Nanobody substitutions against a DUF4440 domain-containing protein

This site on a DUF4440 domain-containing protein from Actinomycetes poses a mixed chemical problem. Its helices and strands present leucines and aromatic rings, while nearby loops carry histidine, arginine and exposed backbone. A binder has to cover the nonpolar surface while compensating any polar groups it cuts off from water. All structures and binding outcomes here are computed predictions, not measurements.

Target sequence: MADSDELLALEHDGWQALCRGTGAAHYGRLMTDDGLMVLAHGLVLDRAAVVASLDQAPPWDTYQIHDERLVEGVPGATALVYTARATRAGERPFVALMSSLYVRRDGELRLALYQQTPIPGDTDQGAGTHTRRCSFLPAR

Starting nanobody: EVQLVESGGGLVQPGRSLTLSCAASGFTHNPDAMGWYRQAPGKQRELVAAIGPFVIYYADSVKGRFTISRDNAKNSIYLQMNSLRPEDTALYYCAALPYGSIRYYWGQGTQVTVSS

Backbone model:
């Protein structure tokens, strides 16, 4: 059974990949074959569509994760729910409640469902303990 | 008052190009995401392209031919439509999805007709 620290580390890896512009490769490896992203703007994307669509979006400059909680209801499947705030120049912050459902496949955690629930209006809430500056490591 | 105003539609021959424009005004906050939908006679409305904070999306039928772009300073989006085909004939709608909202705002539509 995955614990909170393990799932949180995976979510940070994902956000760091989005900051580096490598999110398509990251989620292409992380998502299950039948995995879905349910995005804040009403799109439901399978793994192939996620890969294609993330390549089109500019990288994030900063992100924050806070108010994380673990949901354990069924053996072999665990979700992390949290609030995300992400920023980049010239745009209002992206703020959403995130739900990431992980399952174990062949000993590895894989992302089966990634859901964004948008928070109405902009907020500066999220000056929490989990604010991270995006890395500027070169793309590989 | 919220308004979405499309322009750039018309009648063109197959293989030609058009650029659609959509100007948004009257929003308290600029929409975080905007997109183009189309509806041909007798068909359901379909999402053609969307530009938002997390992804830029294209329908499979238009990938490589259409390009969506956004000018945040003018709160406008554009759809560059290249290599037009008769099956692209439709009424094209601009739509805006304000951040954190489930309410769509729609323009009146601009007609694109592709025929010989």
């Amino acid at each position: 059974m995955a614990d909170s620290d393990e799932l949180l580390a995976l979510e940070h890896d994902g956000w760091q990949a989005l900051c580096r512009g490598t999110g398509a490769a990251h989620y292409g490896r992380l998502m299950t074959d039948d995995g879905l992203m349910v995005l804040a703007h009403g799109l439901v994307l399978d793994r192939a569509a996620v890969v294609a669509s993330l390549d089109q979006a500019p990288p994030w400059d900063t992100y924050q994760i806070h108010d994380e909680r673990l949901v354990e209801g069924v053996p072999g499947a665990t979700a992390l729910v949290y609030t995300a705030r992400a920023t980049r120049a010239g745009e209002r912050p992206f703020v959403a409640l995130m739900s990431s459902l992980y399952v174990r496949r062949d000993g590895e955690l894989r992302l089966a469902l990634y859901q964004q629930t948008p928070i109405p209006g902009d907020t500066d809430q999220g000056a929490g303990t989990h604010t991270r500056r995006c890395s500027f490591l070169p793309a590989r | 008052e919220v308004q979405l105003v499309e322009s750039g539609g018309g009648l063109v021959q197959p293989g030609r190009s058009l650029t659609l424009s959509c100007a948004a005004s009257g929003f308290t906050h600029n929409p975080d995401a905007m997109g183009w939908y189309r509806q041909a006679p007798g068909k359901q409305r379909e999402l053609v392209a969307a530009i938002g904070p997390f992804v830029i999306y294209y329908a499979d039928s238009v990938k490589g031919r259409f390009t969506i772009s956004r000018d945040n300073a003018k709160n406008s989006i554009y759809l560059q439509m290249n290599s037009l085909r008769p099956e692209d004939t439709a009424l094209y709608y601009c739509a805006a999805l304000p951040y954190g909202s489930i309410r769509y705002y729609w323009g009146q539509g601009t007609q694109v007709t592709v025929s010989s």

Residues are numbered sequentially along each chain, not by an antibody scheme. Each mutant is compared with the parent, the best design up to that point.

1. In the binder's CDR1, Asp32 forms a salt bridge with target Arg92, while Tyr58 in CDR2 grazes target Gln56. What follows from p.Asp32Gly with p.Tyr58Phe? The mutant ranks worse and is set aside. It has no reliably modelled binding position. Loss of the salt bridge is a plausible cause, but neither substitution is tested alone.

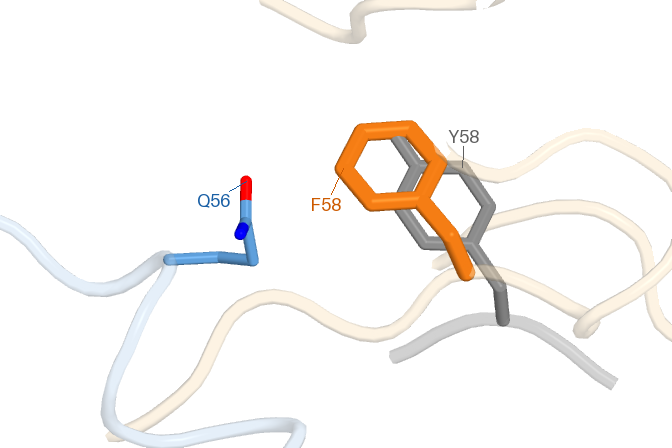
The p.Tyr58Phe substitution near target Gln56, with the old side chain in gray, the new one in orange and target residues in blue. Dashes in these pictures mark polar contacts in a single prediction; some don't hold up in repeat predictions, and the text doesn't count them.

2. Binder Gly100 in CDR3 makes only faint contact with target Ile119 and Pro120. How does p.Gly100Ser fare? Predicted affinity increases, and this mutant becomes the parent. Ser100 rests against target Pro120, suggesting that a small side chain fills space that glycine leaves empty beside this loop.

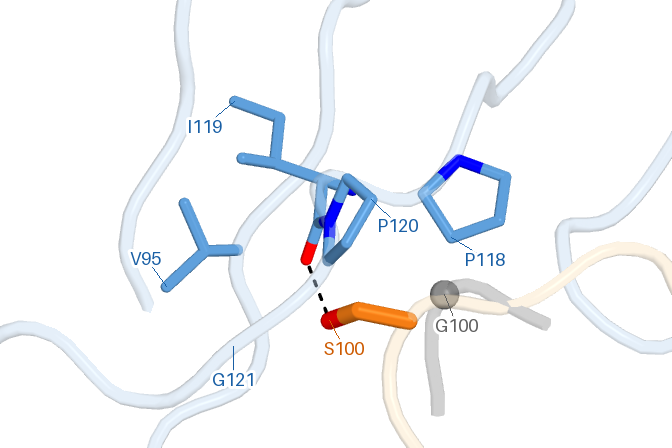
The p.Gly100Ser substitution beside target Pro118, Ile119, Pro120 and Gly121.

3. Binder His29 in CDR1 brushes target Arg92, and Phe54 in CDR2 sits among target Trp15, Leu18, Leu39, Leu54, Tyr114 and Gln116. What do p.His29Val and p.Phe54Met do together? They are predicted to destabilize the complex severely, so the parent stays. No dependable arrangement of the two chains emerges. Phe54 has more packing to lose, although this pair alone cannot assign the blame.

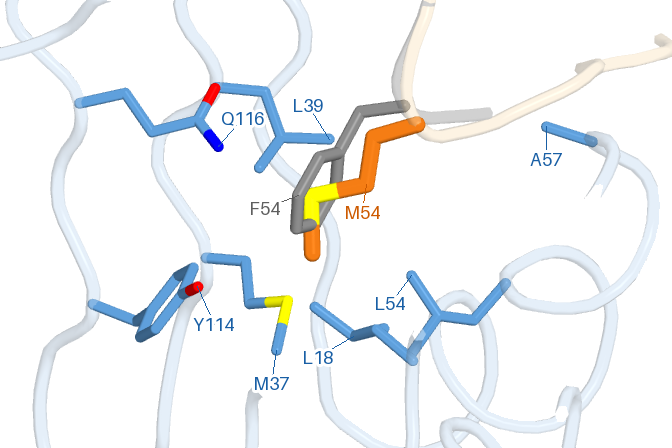
The p.Phe54Met substitution among target Leu18, Leu39, Leu54, Tyr114 and Gln116.

4. With binder His29 retained, what happens when p.Phe54Met alone replaces the ring in that largely nonpolar target pocket? The predicted loss is again large, and the mutant is dropped. Its placement on the target is uncertain. Methionine is hydrophobic, but its thin, flexible chain probably cannot fill the pocket as a broad, rigid ring does.

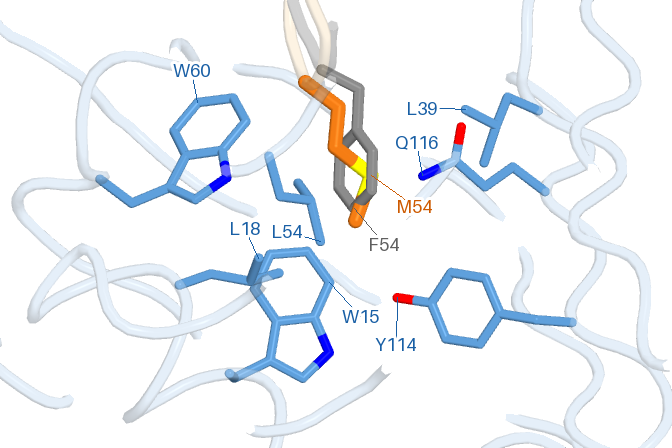
The p.Phe54Met substitution with target Trp15, Leu18, Leu39, Trp60 and Tyr114.

5. In CDR2, binder Pro53 lies against target Phe94 and makes a backbone hydrogen bond to target Arg88, while binder Ile56 leans on target Gln56. Where does p.Pro53Met with p.Ile56Gln rank? It ranks far worse, leaving the parent unchanged. New contacts cannot be assigned with confidence. Removing proline may loosen the loop, and glutamine may pack less well than isoleucine, but the effects are not separated here.

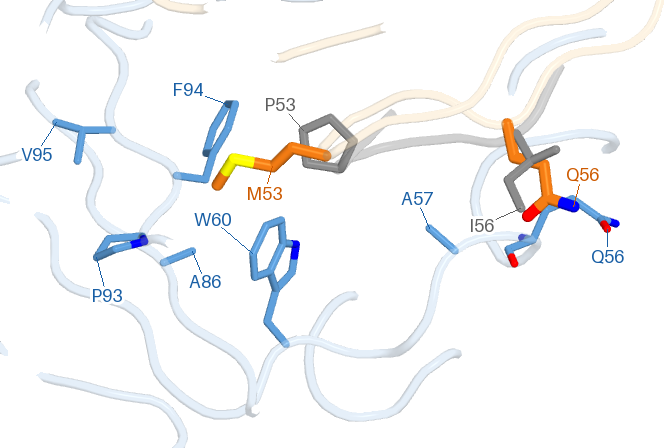
The p.Pro53Met and p.Ile56Gln mutant laid onto the parent's pose, near target Gln56, Trp60 and Phe94.

6. Taken alone, how does p.Ile56Leu affect a binder whose Ile56 rests on target Gln56? The mutant is expected to be a much weaker binder and is not kept. It lacks a trustworthy docked structure. Because leucine and isoleucine are isomers, shape is the likely issue: branching next to the backbone may support this contact or the conformation of CDR2.

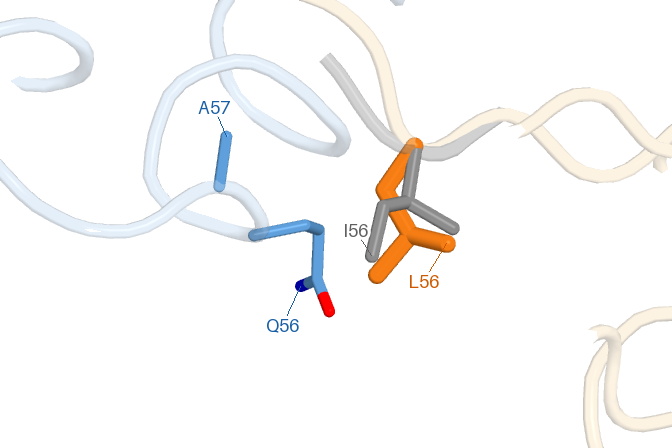
The p.Ile56Leu mutant laid onto the parent's pose, beside target Gln56 and Ala57.

7. In CDR3, binder Tyr99 contacts target Arg92 and Gly121 and hydrogen bonds to the Gly121 backbone. Binder Tyr104 hydrogen bonds to the backbone of target His41. What is the effect of p.Tyr99Gly with p.Tyr104Arg? Predicted affinity decreases sharply, and the parent stands. The binding geometry is unresolved. The pair may cost CDR3 its hold on both target loops, though each substitution's share is unknown.

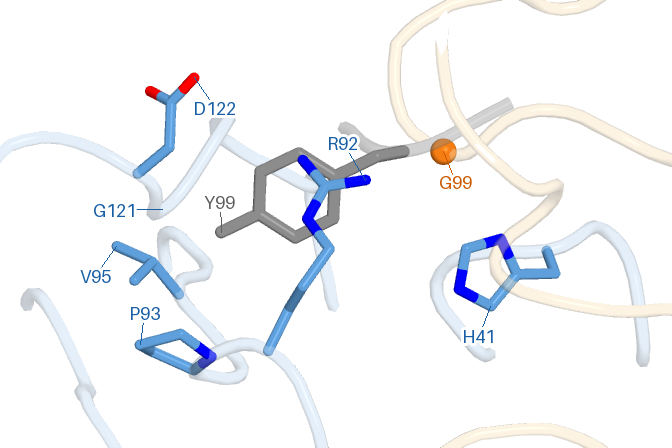
The p.Tyr99Gly substitution near target His41, Arg92 and Gly121.

8. What if p.Tyr104Phe is the only change, at the binder tyrosine that bonds to the backbone of target His41? The result is a large predicted loss, so Tyr104 stays. The mutant cannot be placed reliably. Phenylalanine keeps the ring but lacks the hydroxyl, which suggests that the hydrogen bond is a valuable part of this residue's contribution.

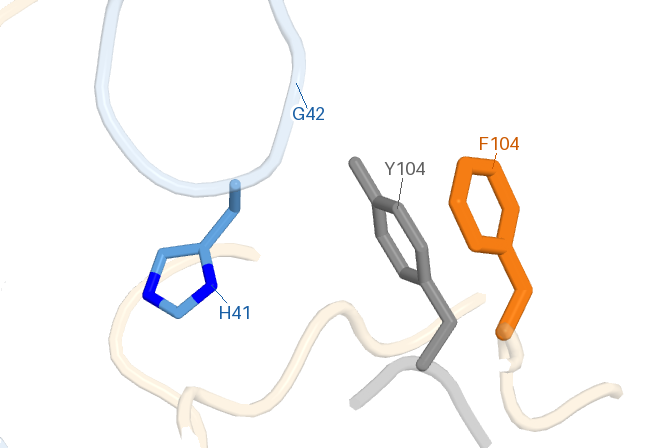
The p.Tyr104Phe substitution beside target His41 and Gly42.

9. Binder Pro31 in CDR1 has no consistent target contact, whereas binder Ser100 touches target Pro120. How does the complex respond to p.Pro31Trp with p.Ser100Met? The pair is predicted to destabilize it greatly and is discarded. No convincing bound structure is available to explain why. Either larger side chain might crowd the interface, or losing proline might reshape CDR1.

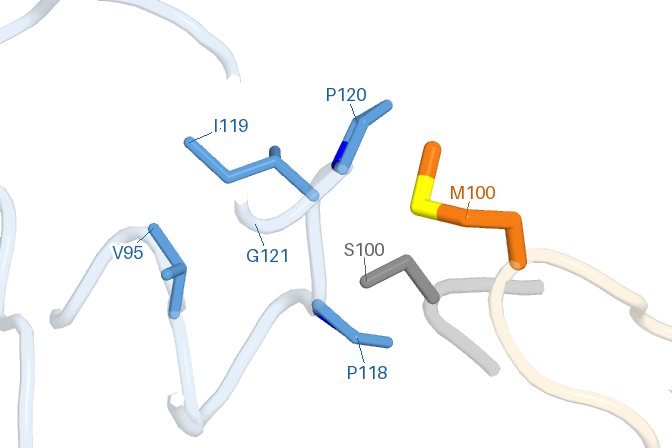
The p.Ser100Met substitution near target Val95, Pro118, Ile119 and Pro120.

10. Given that binder Ser100 meets target Pro120 and binder Tyr104 bonds to the target His41 backbone, what comes of p.Ser100Tyr with p.Tyr104Glu? This mutant ranks worse and is not carried forward. Tyr100 still lies against Pro120, but Glu104 finds no lasting partner, and binder Tyr99 loses its packing and hydrogen bond with target Gly121. The missing backbone bonds probably contribute, although a complex can still be modelled without them.

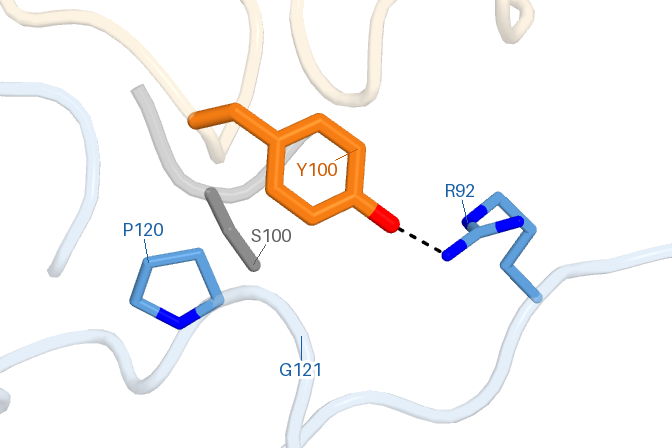
The p.Ser100Tyr substitution near target Arg92, Pro120 and Gly121, with the parent laid onto the mutant's pose.

11. Binder Gly52 in CDR2 only skims target Ala57. What does p.Gly52Asp do? It brings a large predicted gain, and the mutant becomes the parent. Asp52 itself makes just light contact with target Leu39, His41 and Leu43. However, binder Pro53 and Phe54 now pack against target Trp60, while Phe54 leaves target Leu54 and binder Tyr99 stops packing on target Gly121. The benefit may therefore be indirect, with aspartate favoring a loop conformation that seats its neighbors better.

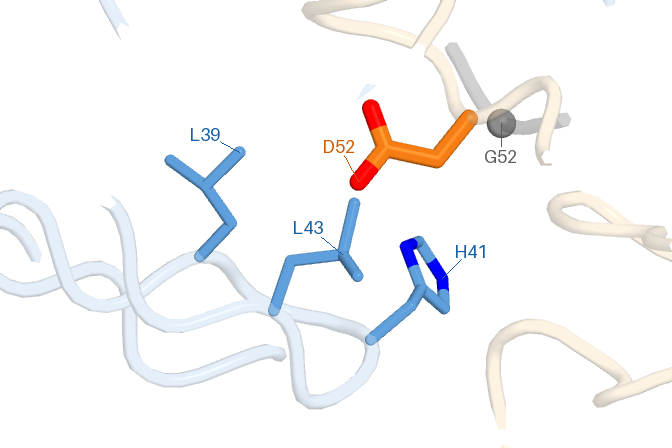
The p.Gly52Asp substitution beside target Leu39, His41 and Leu43.

12. In this parent, binder Phe54 is surrounded by target Trp15, Leu18, Trp60, Phe94, Tyr114 and Gln116. How does p.Phe54Met fare in this setting? Predicted affinity decreases, and phenylalanine is retained. Met54 keeps contact with only Leu18 and Trp60 of that group. This supports the inference that the ring spans parts of the pocket that methionine cannot reach at once.

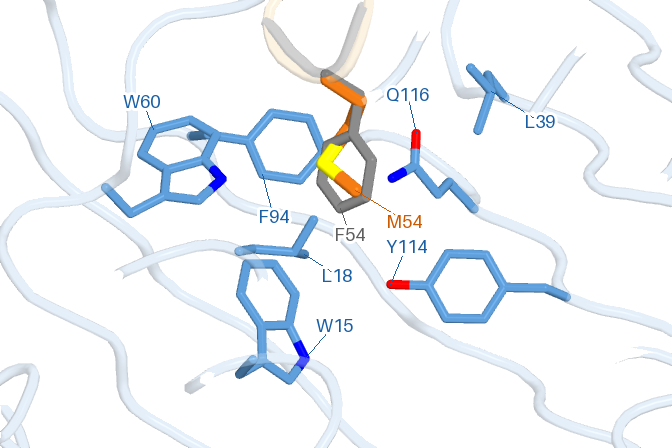
The p.Phe54Met substitution among target Trp15, Leu18, Trp60, Phe94 and Tyr114.

13. Binder Pro98 in CDR3 makes no persistent contact with the target. What is expected of p.Pro98Glu? The mutant is expected to be a far weaker binder, so Pro98 remains. Glu98 also lacks a regular partner, yet CDR2 shifts. Binder Asp52, Phe54 and Tyr57 gain packing on target His41, Leu54 and Leu43, respectively, while binder Pro53, Phe54 and Val55 lose it on target His41, Trp60 and Leu45. These exchanges do not clearly explain so large a drop; proline may be holding the loops in shape.

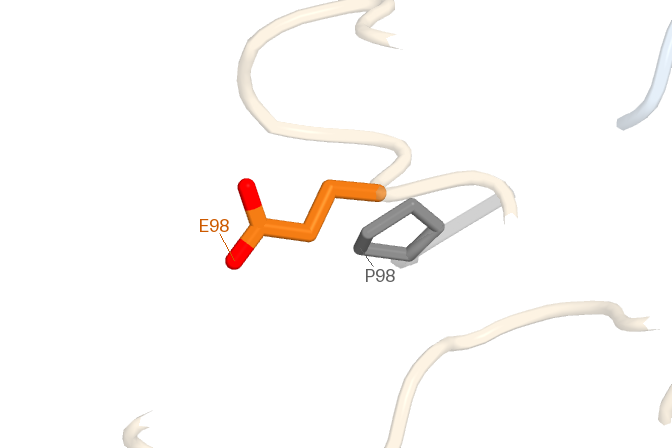
The p.Pro98Glu substitution, with no target residue close enough to be drawn.

14. Binder Val55 in CDR2 nestles against target Leu39, Leu45, Ser53 and Leu54. Which way does p.Val55Ile move the ranking? The mutant ranks worse, and valine stays. Ile55 keeps target Leu39 and Leu54 and reaches Leu43, but gives up Leu45 and Ser53. Neighboring binder Phe54 trades target Trp60 and Phe94 for Leu54. The extra carbon seems to nudge CDR2 away from its better fit.

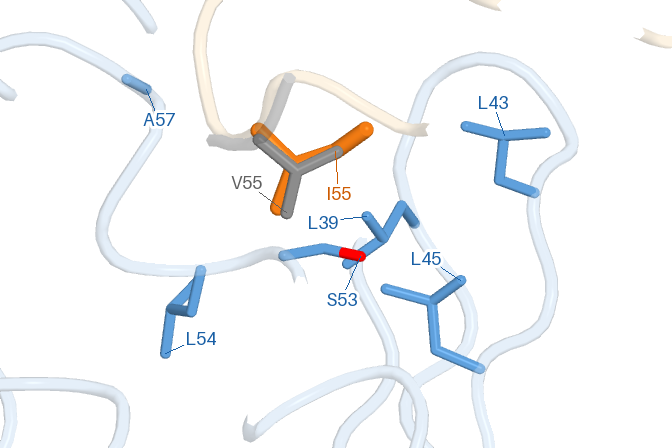
The p.Val55Ile substitution among target Leu39, Leu43, Leu45, Ser53 and Leu54.

15. Binder Tyr99 now rests on target Arg92, and binder Ser100 on target Pro120. What results from p.Tyr99Glu with p.Ser100Val? The pair is predicted to stabilize the complex, and both substitutions pass into the parent. Glu99 forms a salt bridge with target Arg92 and contacts target His41, while Val100 covers target Pro118, Ile119 and Pro120. Charge pairing and broader nonpolar packing could each help, but neither is isolated.

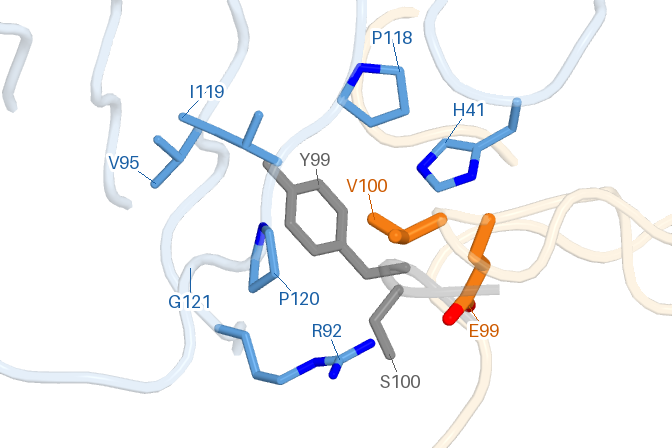
The p.Tyr99Glu and p.Ser100Val substitutions with target His41, Arg92, Pro118, Ile119 and Pro120.

16. Binder His29 lies against target Arg92, while binder Glu99 pairs with that arginine and touches target His41. How does p.His29Ser with p.Glu99Tyr compare? There is a predicted loss, and the parent is kept. Ser29 scarcely reaches Arg92; Tyr99 packs against it and bonds to the target Gly121 backbone. Binder Phe54 gains target Leu39 and Tyr114, but binder Asp52 and Leu97 leave target Leu43, and binder Pro98 loses its backbone hydrogen bond to His41. The missing salt bridge may matter, though the change at position 29 could also be responsible.

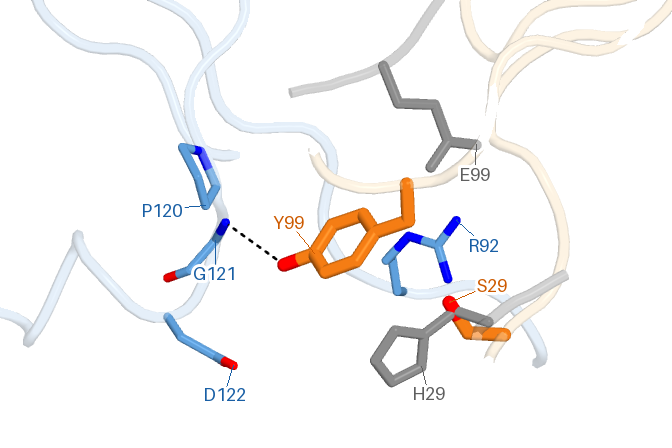
The p.Glu99Tyr and p.His29Ser substitutions near target Arg92 and Gly121, with the parent laid onto the mutant's pose.

17. Binder Val55 still contacts target Leu39, Leu45, Ser53 and Leu54. What happens with p.Val55Asn? Predicted affinity decreases steeply, and the substitution is rejected. No credible binding mode is obtained. A polar amide probably pays to shed water among these leucines, whose side chains offer no hydrogen bonds in return.

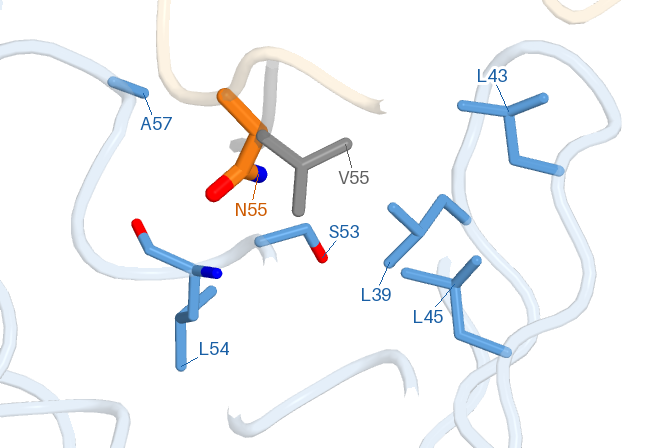
The p.Val55Asn mutant laid onto the parent's pose, among target Leu39, Leu45, Ser53 and Leu54.

The best design overall is mutant 15, which differs from the start by p.Gly52Asp, p.Tyr99Glu and p.Gly100Val. It ranks far better than the starting nanobody, and its interface is predicted with moderate confidence.

Its sequence: EVQLVESGGGLVQPGRSLTLSCAASGFTHNPDAMGWYRQAPGKQRELVAAIDPFVIYYADSVKGRFTISRDNAKNSIYLQMNSLRPEDTALYYCAALPEVSIRYYWGQGTQVTVSS

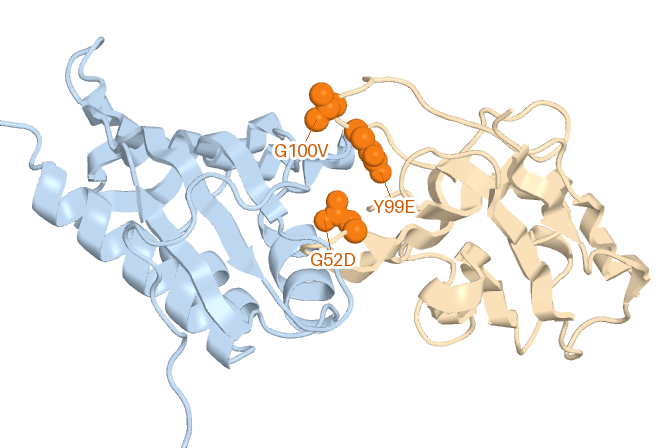
The whole final complex, with the target in pale blue, the binder in pale orange and the side chains that differ from the start as orange spheres.

Against this target, the predictions favor a closely fitted CDR2. Binder Phe54 supplies an aromatic ring for the pocket around target Trp15, Leu18 and Trp60, binder Val55 offers a small nonpolar group to the target's leucines, and binder Ile56 sets a beta-branched chain against target Gln56. Aspartate is strongly preferred to glycine at binder position 52, perhaps for how it positions this loop.

Along the target's loops, the favored design pairs acidic Asp32 and Glu99 with target Arg92 and lays compact Val100 across target Pro118 to Pro120, although support for these particular residues comes from paired substitutions. The predictions also favor keeping binder Pro98 and the hydroxyl of binder Tyr104. They argue against a polar amide at binder position 55, and against assuming that similar hydrophobic residues are interchangeable: methionine at 54, isoleucine at 55 and leucine at 56 all lower predicted affinity.